# Minibinder mutations against a gammaproteobacterial transcriptional antiterminator

The target was a transcriptional antiterminator from Gammaproteobacteria, or possibly one domain of it.

Target sequence: MTSHISCDAHDYFEIVCMRRSLIKVTTYNNQEYKGVPYSIDIIERKERLKIETYKGSESILLIDIIKLEAIGNKVTAHNFCVEW

Starting binder sequence: SRRLARWKGTAKRAKEFAEEMIKKDPAHADLYRRIIASAEKLMAVKTDEDEAKRFFKEILDNKIELKAAQ

Predicted complex (target, then binder):
């Protein structure tokens, strides 16, 4: 588990927030979160992805995420998969 | 703004990457050149965050296209 994510990884999170893409993120402990991201917040010097899921809003440490999938979006070019 | 500064950081890294990769991966030279062009435009933006956002999106779209092609 790393102490921070790369700048390139951060860019992918930023673009899905801008586009309000439908995503699935997977954390290092194999928890999955599916929903629409809306911001990246810095709380206590750690970056967190804010995502609206079926159950409500969740806040996920970026350093915990090992896989980001932008899936099921109508614009095909907005769908992609990145892993770390 | 912090967002504009951050997007310019993305542009600088993307341009450096693309300039290096044109030599190593000439089959995708067109994509690398598009990244360089968008990055240079983004770095030249003074205050217009909407303009900068468009160039940032262009950079990311071309990076995604490269990833799909490889």
């Amino acid at each position: 588990m790393t102490s921070h994510i790369s700048c390139d990884a951060h860019d992918y999170f930023e673009i899905v927030c801008m586009r309000r893409s439908l995503i699935k993120v997977t954390t290092y402990n194999n928890q999955e979160y599916k929903g629409v991201p809306y911001s990246i917040d810095i709380i206590e010097r750690k970056e967190r992805l804010k995502i609206e899921t079926y159950k409500g809003s969740e806040s996920i440490l970026l350093i915990d995420i090992i896989k980001l999938e932008a899936i099921g979006n109508k614009v095909t070019a907005h769908n992609f998969c990145v892993e770390w | 703004s912090r967002r504009l500064a951050r997007w310019k950081g993305t542009a600088k890294r993307a341009k450096e990457f693309a300039e290096e990769m044109i030599k190593k991966d000439p089959a995708h030279a067109d994509l690398y050149r598009r990244i360089i062009a968008s990055a240079e435009k983004l770095m030249a933006v003074k205050t217009d965050e909407d303009e900068a956002k468009r160039f940032f999106k262009e950079i990311l779209d071309n990076k995604i296209e490269l990833k799909a092609a490889q």

All structures and binding effects described here are computed predictions, not experimental findings.

## Step 1: T10S, T47D and K63R

In the starting binder, Thr10 hydrogen-bonded to and rested against target Asp11, Lys63 formed a salt bridge with target Asp8, and Thr47 sat in a loop without lasting contact. The variant's affinity was estimated to be far lower than that of this parent sequence. No reliable complex emerged, so the contacts could not explain the loss, and the mutations were dropped.

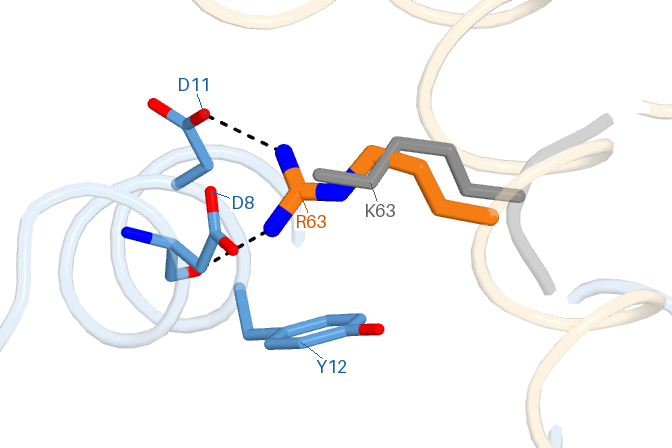
K63R beside target Asp8, Asp11 and Tyr12, with the old side chain gray, the new one orange and target residues blue. Only one of the repeated predictions is pictured each time, with dashes for its possible hydrogen bonds; the description keeps to bonds found in a majority of the models.

## Step 2: W7L, A37S and L60M

Trp7, on the binder's first helix, hydrogen-bonded to target Glu14 and leaned on Met18. Leu60, on the third helix, lay against target Asp11 and Tyr12, while Ala37, on the second, had no regular partner. Binding-wise, the variant was predicted to be greatly improved, and it became the parent sequence.

Leu7 only grazed target Met18, and Ser37 remained uninvolved. Met60 kept leucine's contacts and also reached target Ile15. Its longer, unbranched side chain may have fitted this surface better, although removing the bulky tryptophan could also have mattered.

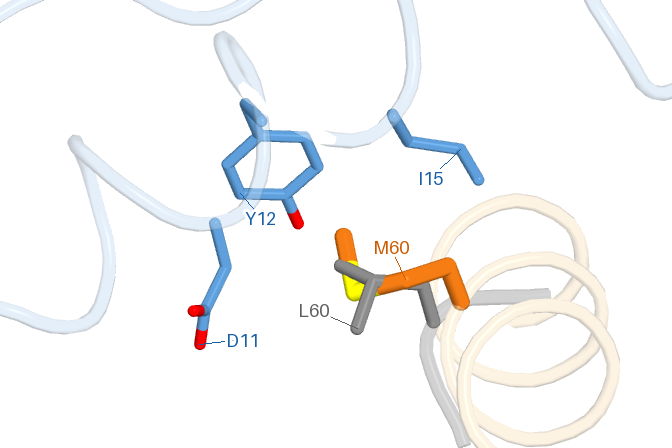
L60M with target Asp11, Tyr12 and Ile15.

## Step 3: R3E and D61A

In the new parent sequence, binder Arg3 formed a salt bridge with target Glu14, and binder Asp61 another with target Arg19. These were changed by R3E and D61A, and what followed for predicted binding was severe impairment. Neither was kept.

Glu3 put a negative charge near target Glu14, and Ala61 scarcely reached Arg19. Binder Lys63 gained a bridge to target Asp11, but Thr10 lost its hold on that residue and Arg13 its bridge to target Asp8. Repulsion and lost charge pairing were both plausible causes.

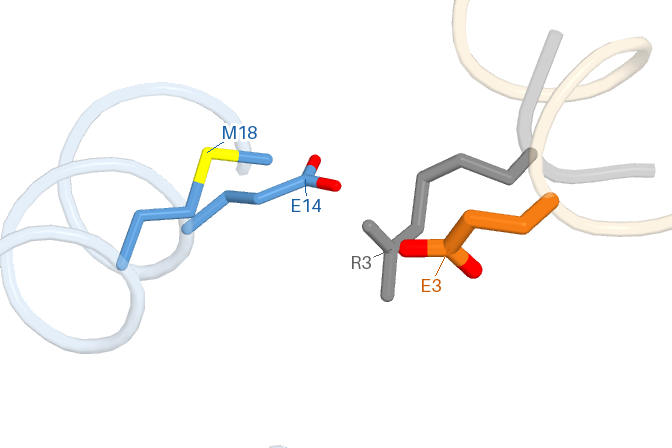
R3E with target Glu14 and Met18.

## Step 4: A14N and K63R

Binder Ala14 had no lasting contact, and Lys63 by now only brushed target Asp8 and Tyr12. In the variant, the modelled bond with the target was stronger than in the parent sequence, and both mutations were carried forward.

Asn14 hydrogen-bonded to target Asp11. Arg63 bridged to Asp8 and Asp11, lay against Asp11 and hydrogen-bonded to the Asp8 backbone. Arginine's broad, charged tip can serve neighboring acceptors at once, and the new contacts apparently outweighed those lost by binder Arg3 and Thr10. K63R had also appeared in step 1, so either its companions or the background probably accounted for that loss.

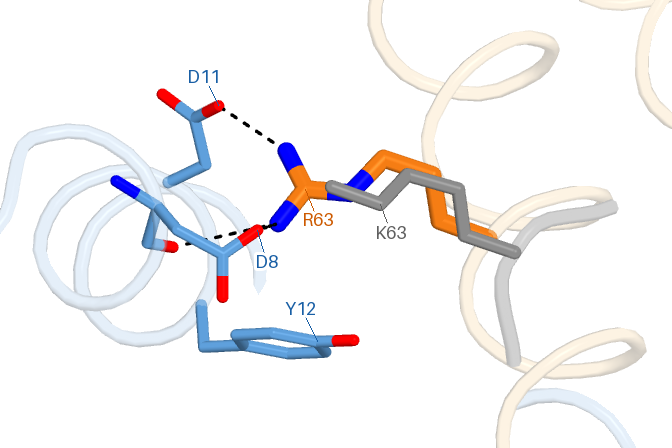
K63R with target Asp8, Asp11 and Tyr12.

## Step 5: R3L and M43L

Neither binder Arg3 nor Met43, on the second helix, now touched the target consistently. For the binder carrying R3L and M43L, the predicted association was on par with the parent sequence, which was retained. Leu3 merely skimmed target Glu14 and Leu43 found no partner, so little had changed at the interface.

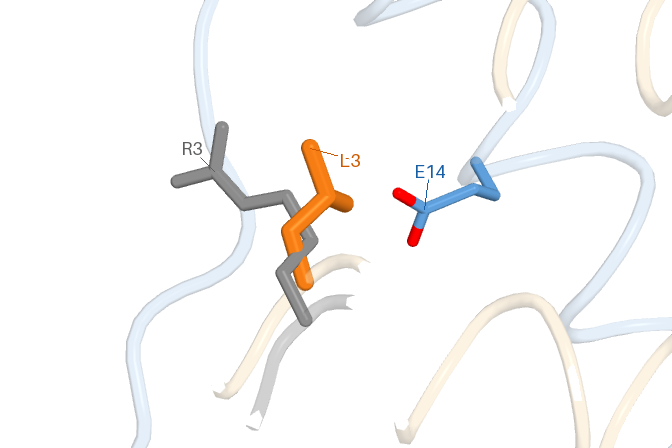
R3L with target Glu14.

## Step 6: R3L and F55Y

R3L was next paired with a mutation at binder Phe55, which lay on the third helix without engaging the target. The variant's affinity was estimated to be close to that of the parent sequence, and it was not adopted. Leu3 again grazed target Glu14, and Tyr55 made no stable contact. Position 3 apparently did not need a positive charge in this background.

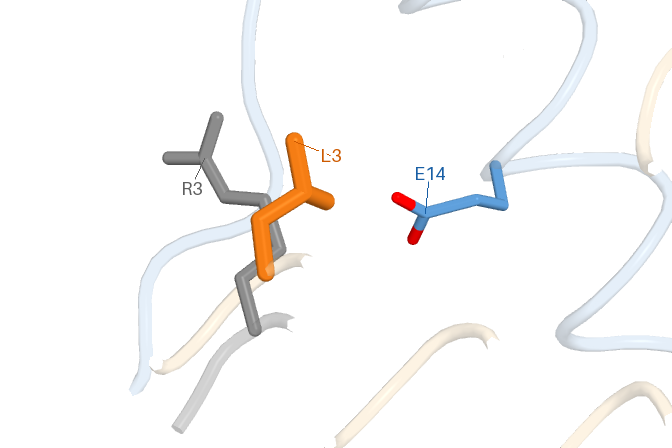
R3L beside target Glu14.

## Step 7: N14L, F56I and K57L

Binder Asn14 hydrogen-bonded to target Asp11, Phe56 covered target Asp11, Glu14, Ile15 and Met18, and Lys57 lay along target Ile15 and Arg19. Binding-wise, the variant was predicted to be badly impaired and was rejected. It had no dependable placement. Leucine cannot make asparagine's side-chain hydrogen bond, and isoleucine probably could not cover the same area as the ring.

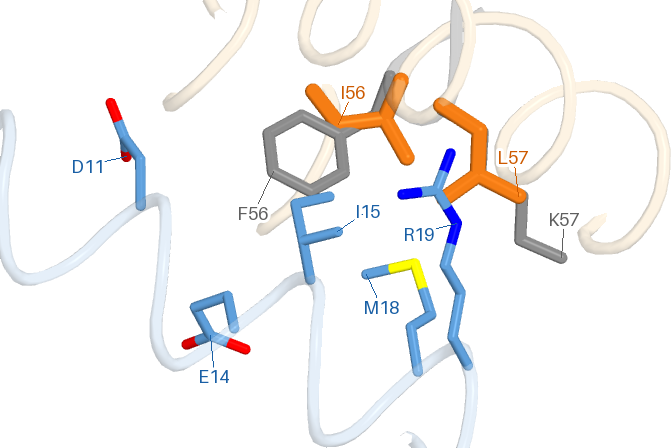
F56I and K57L with target Asp11, Glu14, Ile15, Met18 and Arg19.

## Step 8: L7D and R13K

Binder Leu7 lightly touched target Glu14, while Arg13 rested on target Cys7 and bridged to Asp11. After L7D and R13K, what followed for predicted binding was a large impairment, and the parent sequence stood. The complex was too uncertain to read, though aspartate near target Glu14 might have been repelled.

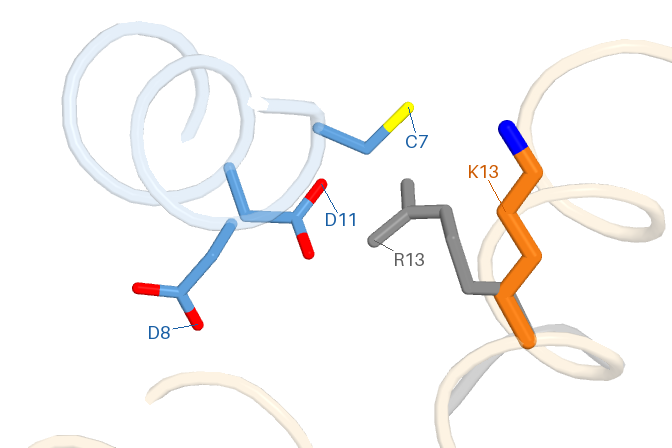
R13K with target Cys7, Asp8 and Asp11, the variant overlaid on the parent's pose.

## Step 9: L7N, D61Y and R63M

These mutations replaced the binder's peripheral Leu7, the Asp61 paired with target Arg19, and the Arg63 paired with target Asp8 and Asp11. The modelled bond with the target was much weaker than in the parent sequence, so the variant was discarded. No trustworthy arrangement was found. Neutral residues at 61 and 63 could not form the salt bridges, a likely contributor.

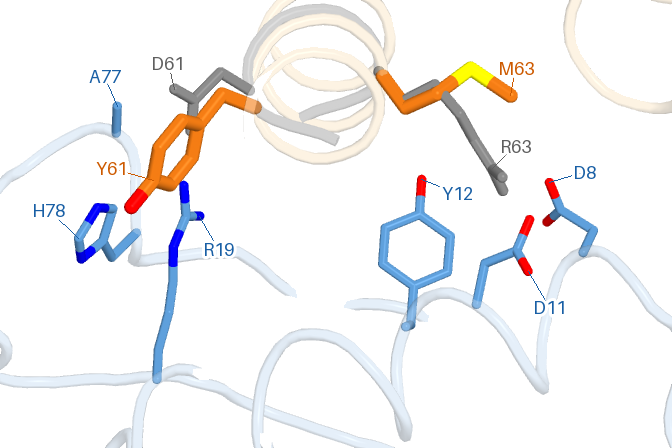
R63M and D61Y with target Asp8, Asp11, Tyr12, Arg19, Ala77 and His78, overlaid on the parent's pose.

## Step 10: R13E and K53R

Binder Arg13 contacted target Cys7 and Asp11, and Lys53 rested against target Met18. For the binder carrying both mutations, predicted association was strongly disfavored relative to the parent sequence, and neither was kept. Its placement was unresolved. Reversing the charge beside target Asp11 seemed a likelier cause than the conservative K53R, but they were not separated.

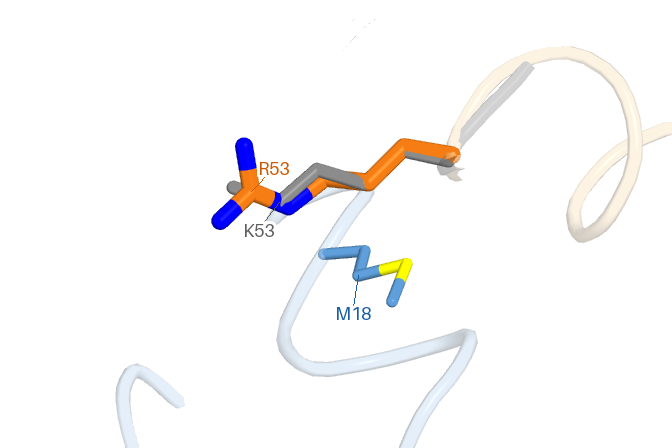
K53R with target Met18, overlaid on the parent's pose.

## Step 11: K57M, M60I and R63L

Along the binder's third helix, Lys57 met target Ile15 and Arg19, Met60 met Asp11, Tyr12 and Ile15, and Arg63 held Asp8 and Asp11. The variant's affinity was estimated to be far below that of the parent sequence, which remained in place. No convincing complex formed. Leucine offered the aspartates no charge, and branched isoleucine may have lacked methionine's reach.

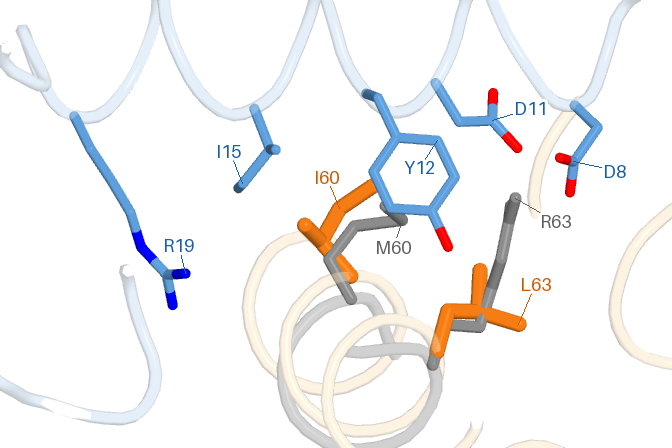
R63L and M60I with target Asp8, Asp11, Tyr12, Ile15 and Arg19, overlaid on the parent's pose.

## Step 12: R13K, K57M and M60R

Binder Arg13 bridged to target Asp11, while Lys57 and Met60 shared target Ile15 and respectively touched Arg19 and Tyr12. Binding-wise, the variant was predicted to be impaired and was set aside.

Lys13 kept target Cys7 but lost the bridge, and Met57 lay against Ile15 and Met18. Arg60 left Tyr12 and bridged to Asp8 and Asp11, while binder Arg63 lost its grip on Asp11 and the Asp8 backbone. The arginines may have competed, and new contacts from binder Arg3, Leu7 and Thr10 did not compensate. Because R13K still allowed a defined complex here, L7D looked the more disruptive mutation in step 8.

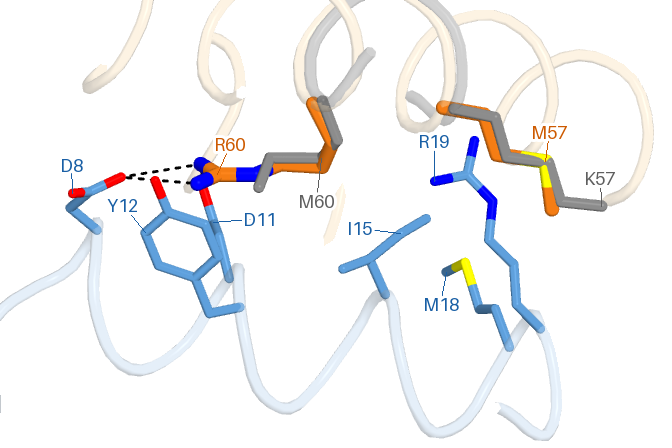
M60R and K57M with target Asp8, Asp11, Tyr12, Ile15, Met18 and Arg19.

## Step 13: T10I and N14Q

Binder Thr10 just reached target Asp11, to which Asn14 hydrogen-bonded. With T10I and N14Q, the predicted consequence for binding was a major impairment, and both were dropped. The binder could not be placed reliably. Larger side chains may have crowded the aspartate, and glutamine's extra length may have misplaced the amide.

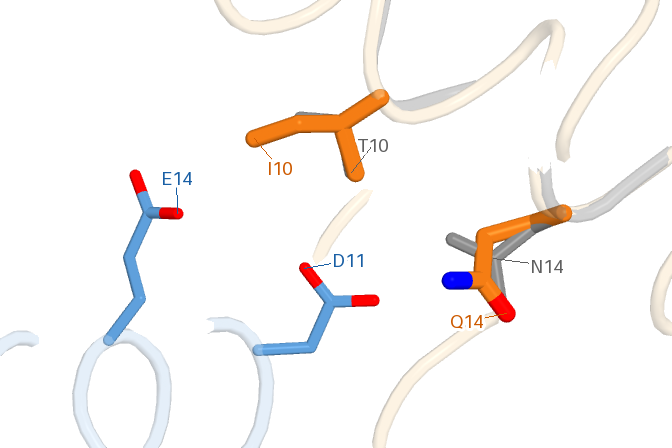
T10I and N14Q with target Asp11 and Glu14, overlaid on the parent's pose.

## Step 14: L7M and M60Y

Binder Leu7 skimmed target Glu14, and Met60 fitted against target Asp11, Tyr12 and Ile15. In the variant, the computed bond with the target was far weaker, leaving the parent sequence unchanged. There was no dependable complex to inspect, but a rigid ring may have been too bulky for methionine's site.

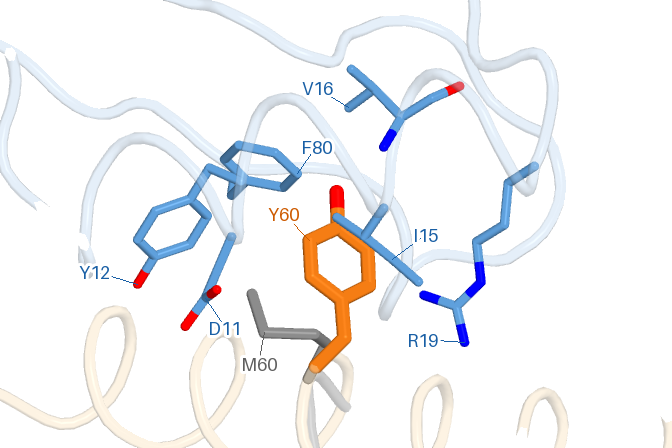
M60Y with target Asp11, Tyr12, Ile15, Val16, Arg19 and Phe80, overlaid on the parent's pose.

## Step 15: N14A, K57M and R63K

This step reverted binder Asn14 and Arg63, both partners of target Asp11, and replaced Lys57, which lay on target Ile15 and Arg19. Predicted association was disfavored relative to the parent sequence, and the variant was not kept.

Ala14 lost contact, Lys63 bridged only to target Asp8, and Met57 touched Ile15 and Met18. Binder Thr10 regained target Asp11, and Arg13 hydrogen-bonded to the target's Cys7 backbone. The result supported the value of Asn14 and Arg63 together, though K57M may have contributed.

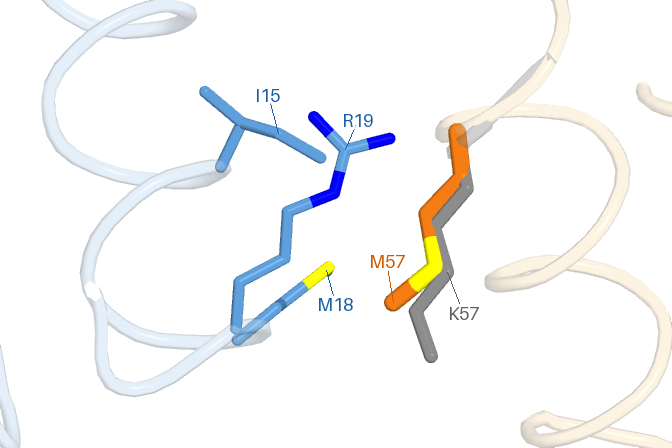
K57M with target Ile15, Met18 and Arg19.

## Step 16: F56Y, R63Q and K67H

Binder Phe56 spanned the target helix from Asp11 to Met18, Arg63 engaged target Asp8 and Asp11, and Lys67 rested on Val82 in a target strand. The variant's affinity was estimated to be much lower than that of the parent sequence, and it was rejected. Its position was uncertain. Glutamine lacked arginine's charge, and tyrosine's hydroxyl may have been hard to accommodate.

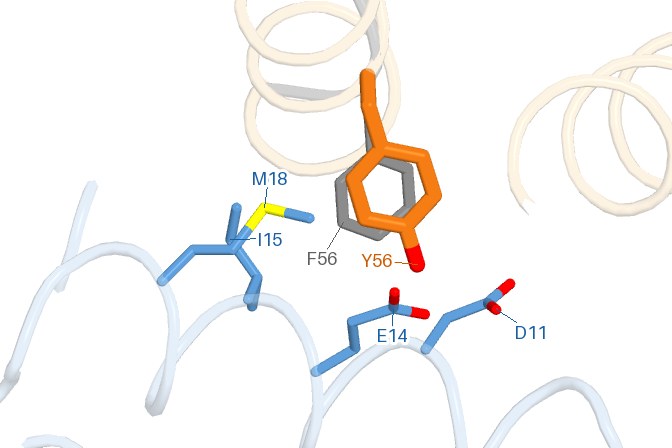
F56Y with target Asp11, Glu14, Ile15 and Met18, overlaid on the parent's pose.

## Step 17: N14A, A52I and M60I

Binder Asn14 bonded to target Asp11, Met60 touched target Asp11, Tyr12 and Ile15, and Ala52 had no regular partner. Binding-wise, the variant was predicted to be heavily impaired and was discarded.

The binder adopted a different pose, with Ile60 against target Leu22 and Lys34, and neither Ala14 nor Ile52 engaged. As in step 11, isoleucine may have suited the original site poorly, though it was never tested alone.

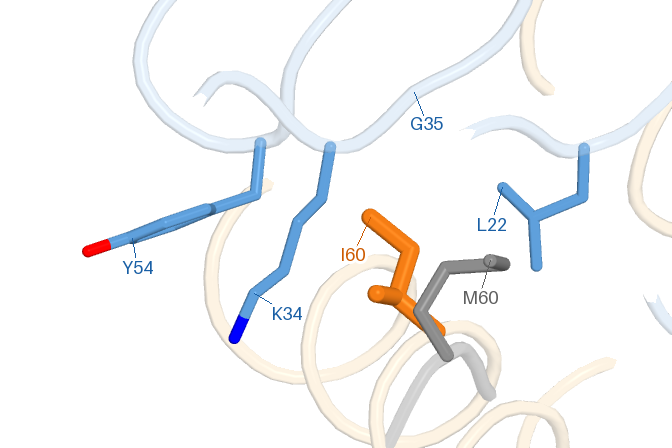
M60I with target Leu22, Lys34, Gly35 and Tyr54, the parent binder overlaid on the new pose.

## Step 18: L7M, F56V and K57D

Binder Leu7 grazed target Glu14, while Phe56 and Lys57 together covered target Asp11, Glu14, Ile15, Met18 and Arg19. What followed these mutations was a steep fall in predicted binding, and none was kept. No credible complex emerged. Shorter side chains at 56 and 57 probably left target Ile15 and Met18 poorly covered.

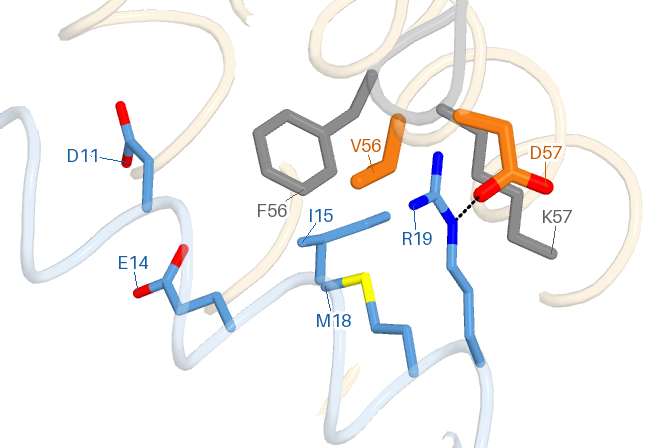
F56V and K57D with target Asp11, Glu14, Ile15, Met18 and Arg19.

## The resulting design

The best design came from step 4 and carried W7L, A14N, A37S, L60M and K63R. It was predicted to bind far better than the starting binder, with a confidently modelled interface.

Final binder sequence: SRRLARLKGTAKRNKEFAEEMIKKDPAHADLYRRIISSAEKLMAVKTDEDEAKRFFKEIMDNRIELKAAQ

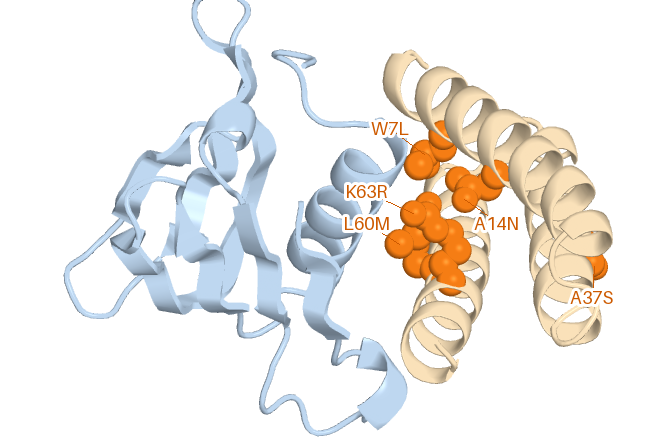
The whole final complex, with the target pale blue, the binder pale orange and side chains that differ from the start as orange spheres.

## What the predictions favored

No mutation was tested alone, so these preferences are inferences. Target Asp8 and Asp11 favored positive charges and hydrogen-bond donors: arginine at binder positions 13 and 63, and asparagine at 14. Binder Arg6 paired with target Glu14, and binder Asp61 with target Arg19.

The nonpolar surface around target Tyr12, Ile15 and Met18 favored phenylalanine at binder position 56 and flexible methionine at 60, flanked by the long side chains of Lys53 and Lys57. Binder Ile64 and Lys67 extended the interface to target Phe80 and Val82. Positions 3, 43 and 55 tolerated the uncharged replacements tried.

The predictions argued against acids at binder positions 3, 7 and 13, near the target's own acids, and against removing the charge at 61 or 63. They also disfavored variants with a smaller or hydroxyl-bearing side chain at 56, or with isoleucine, tyrosine or arginine at 60.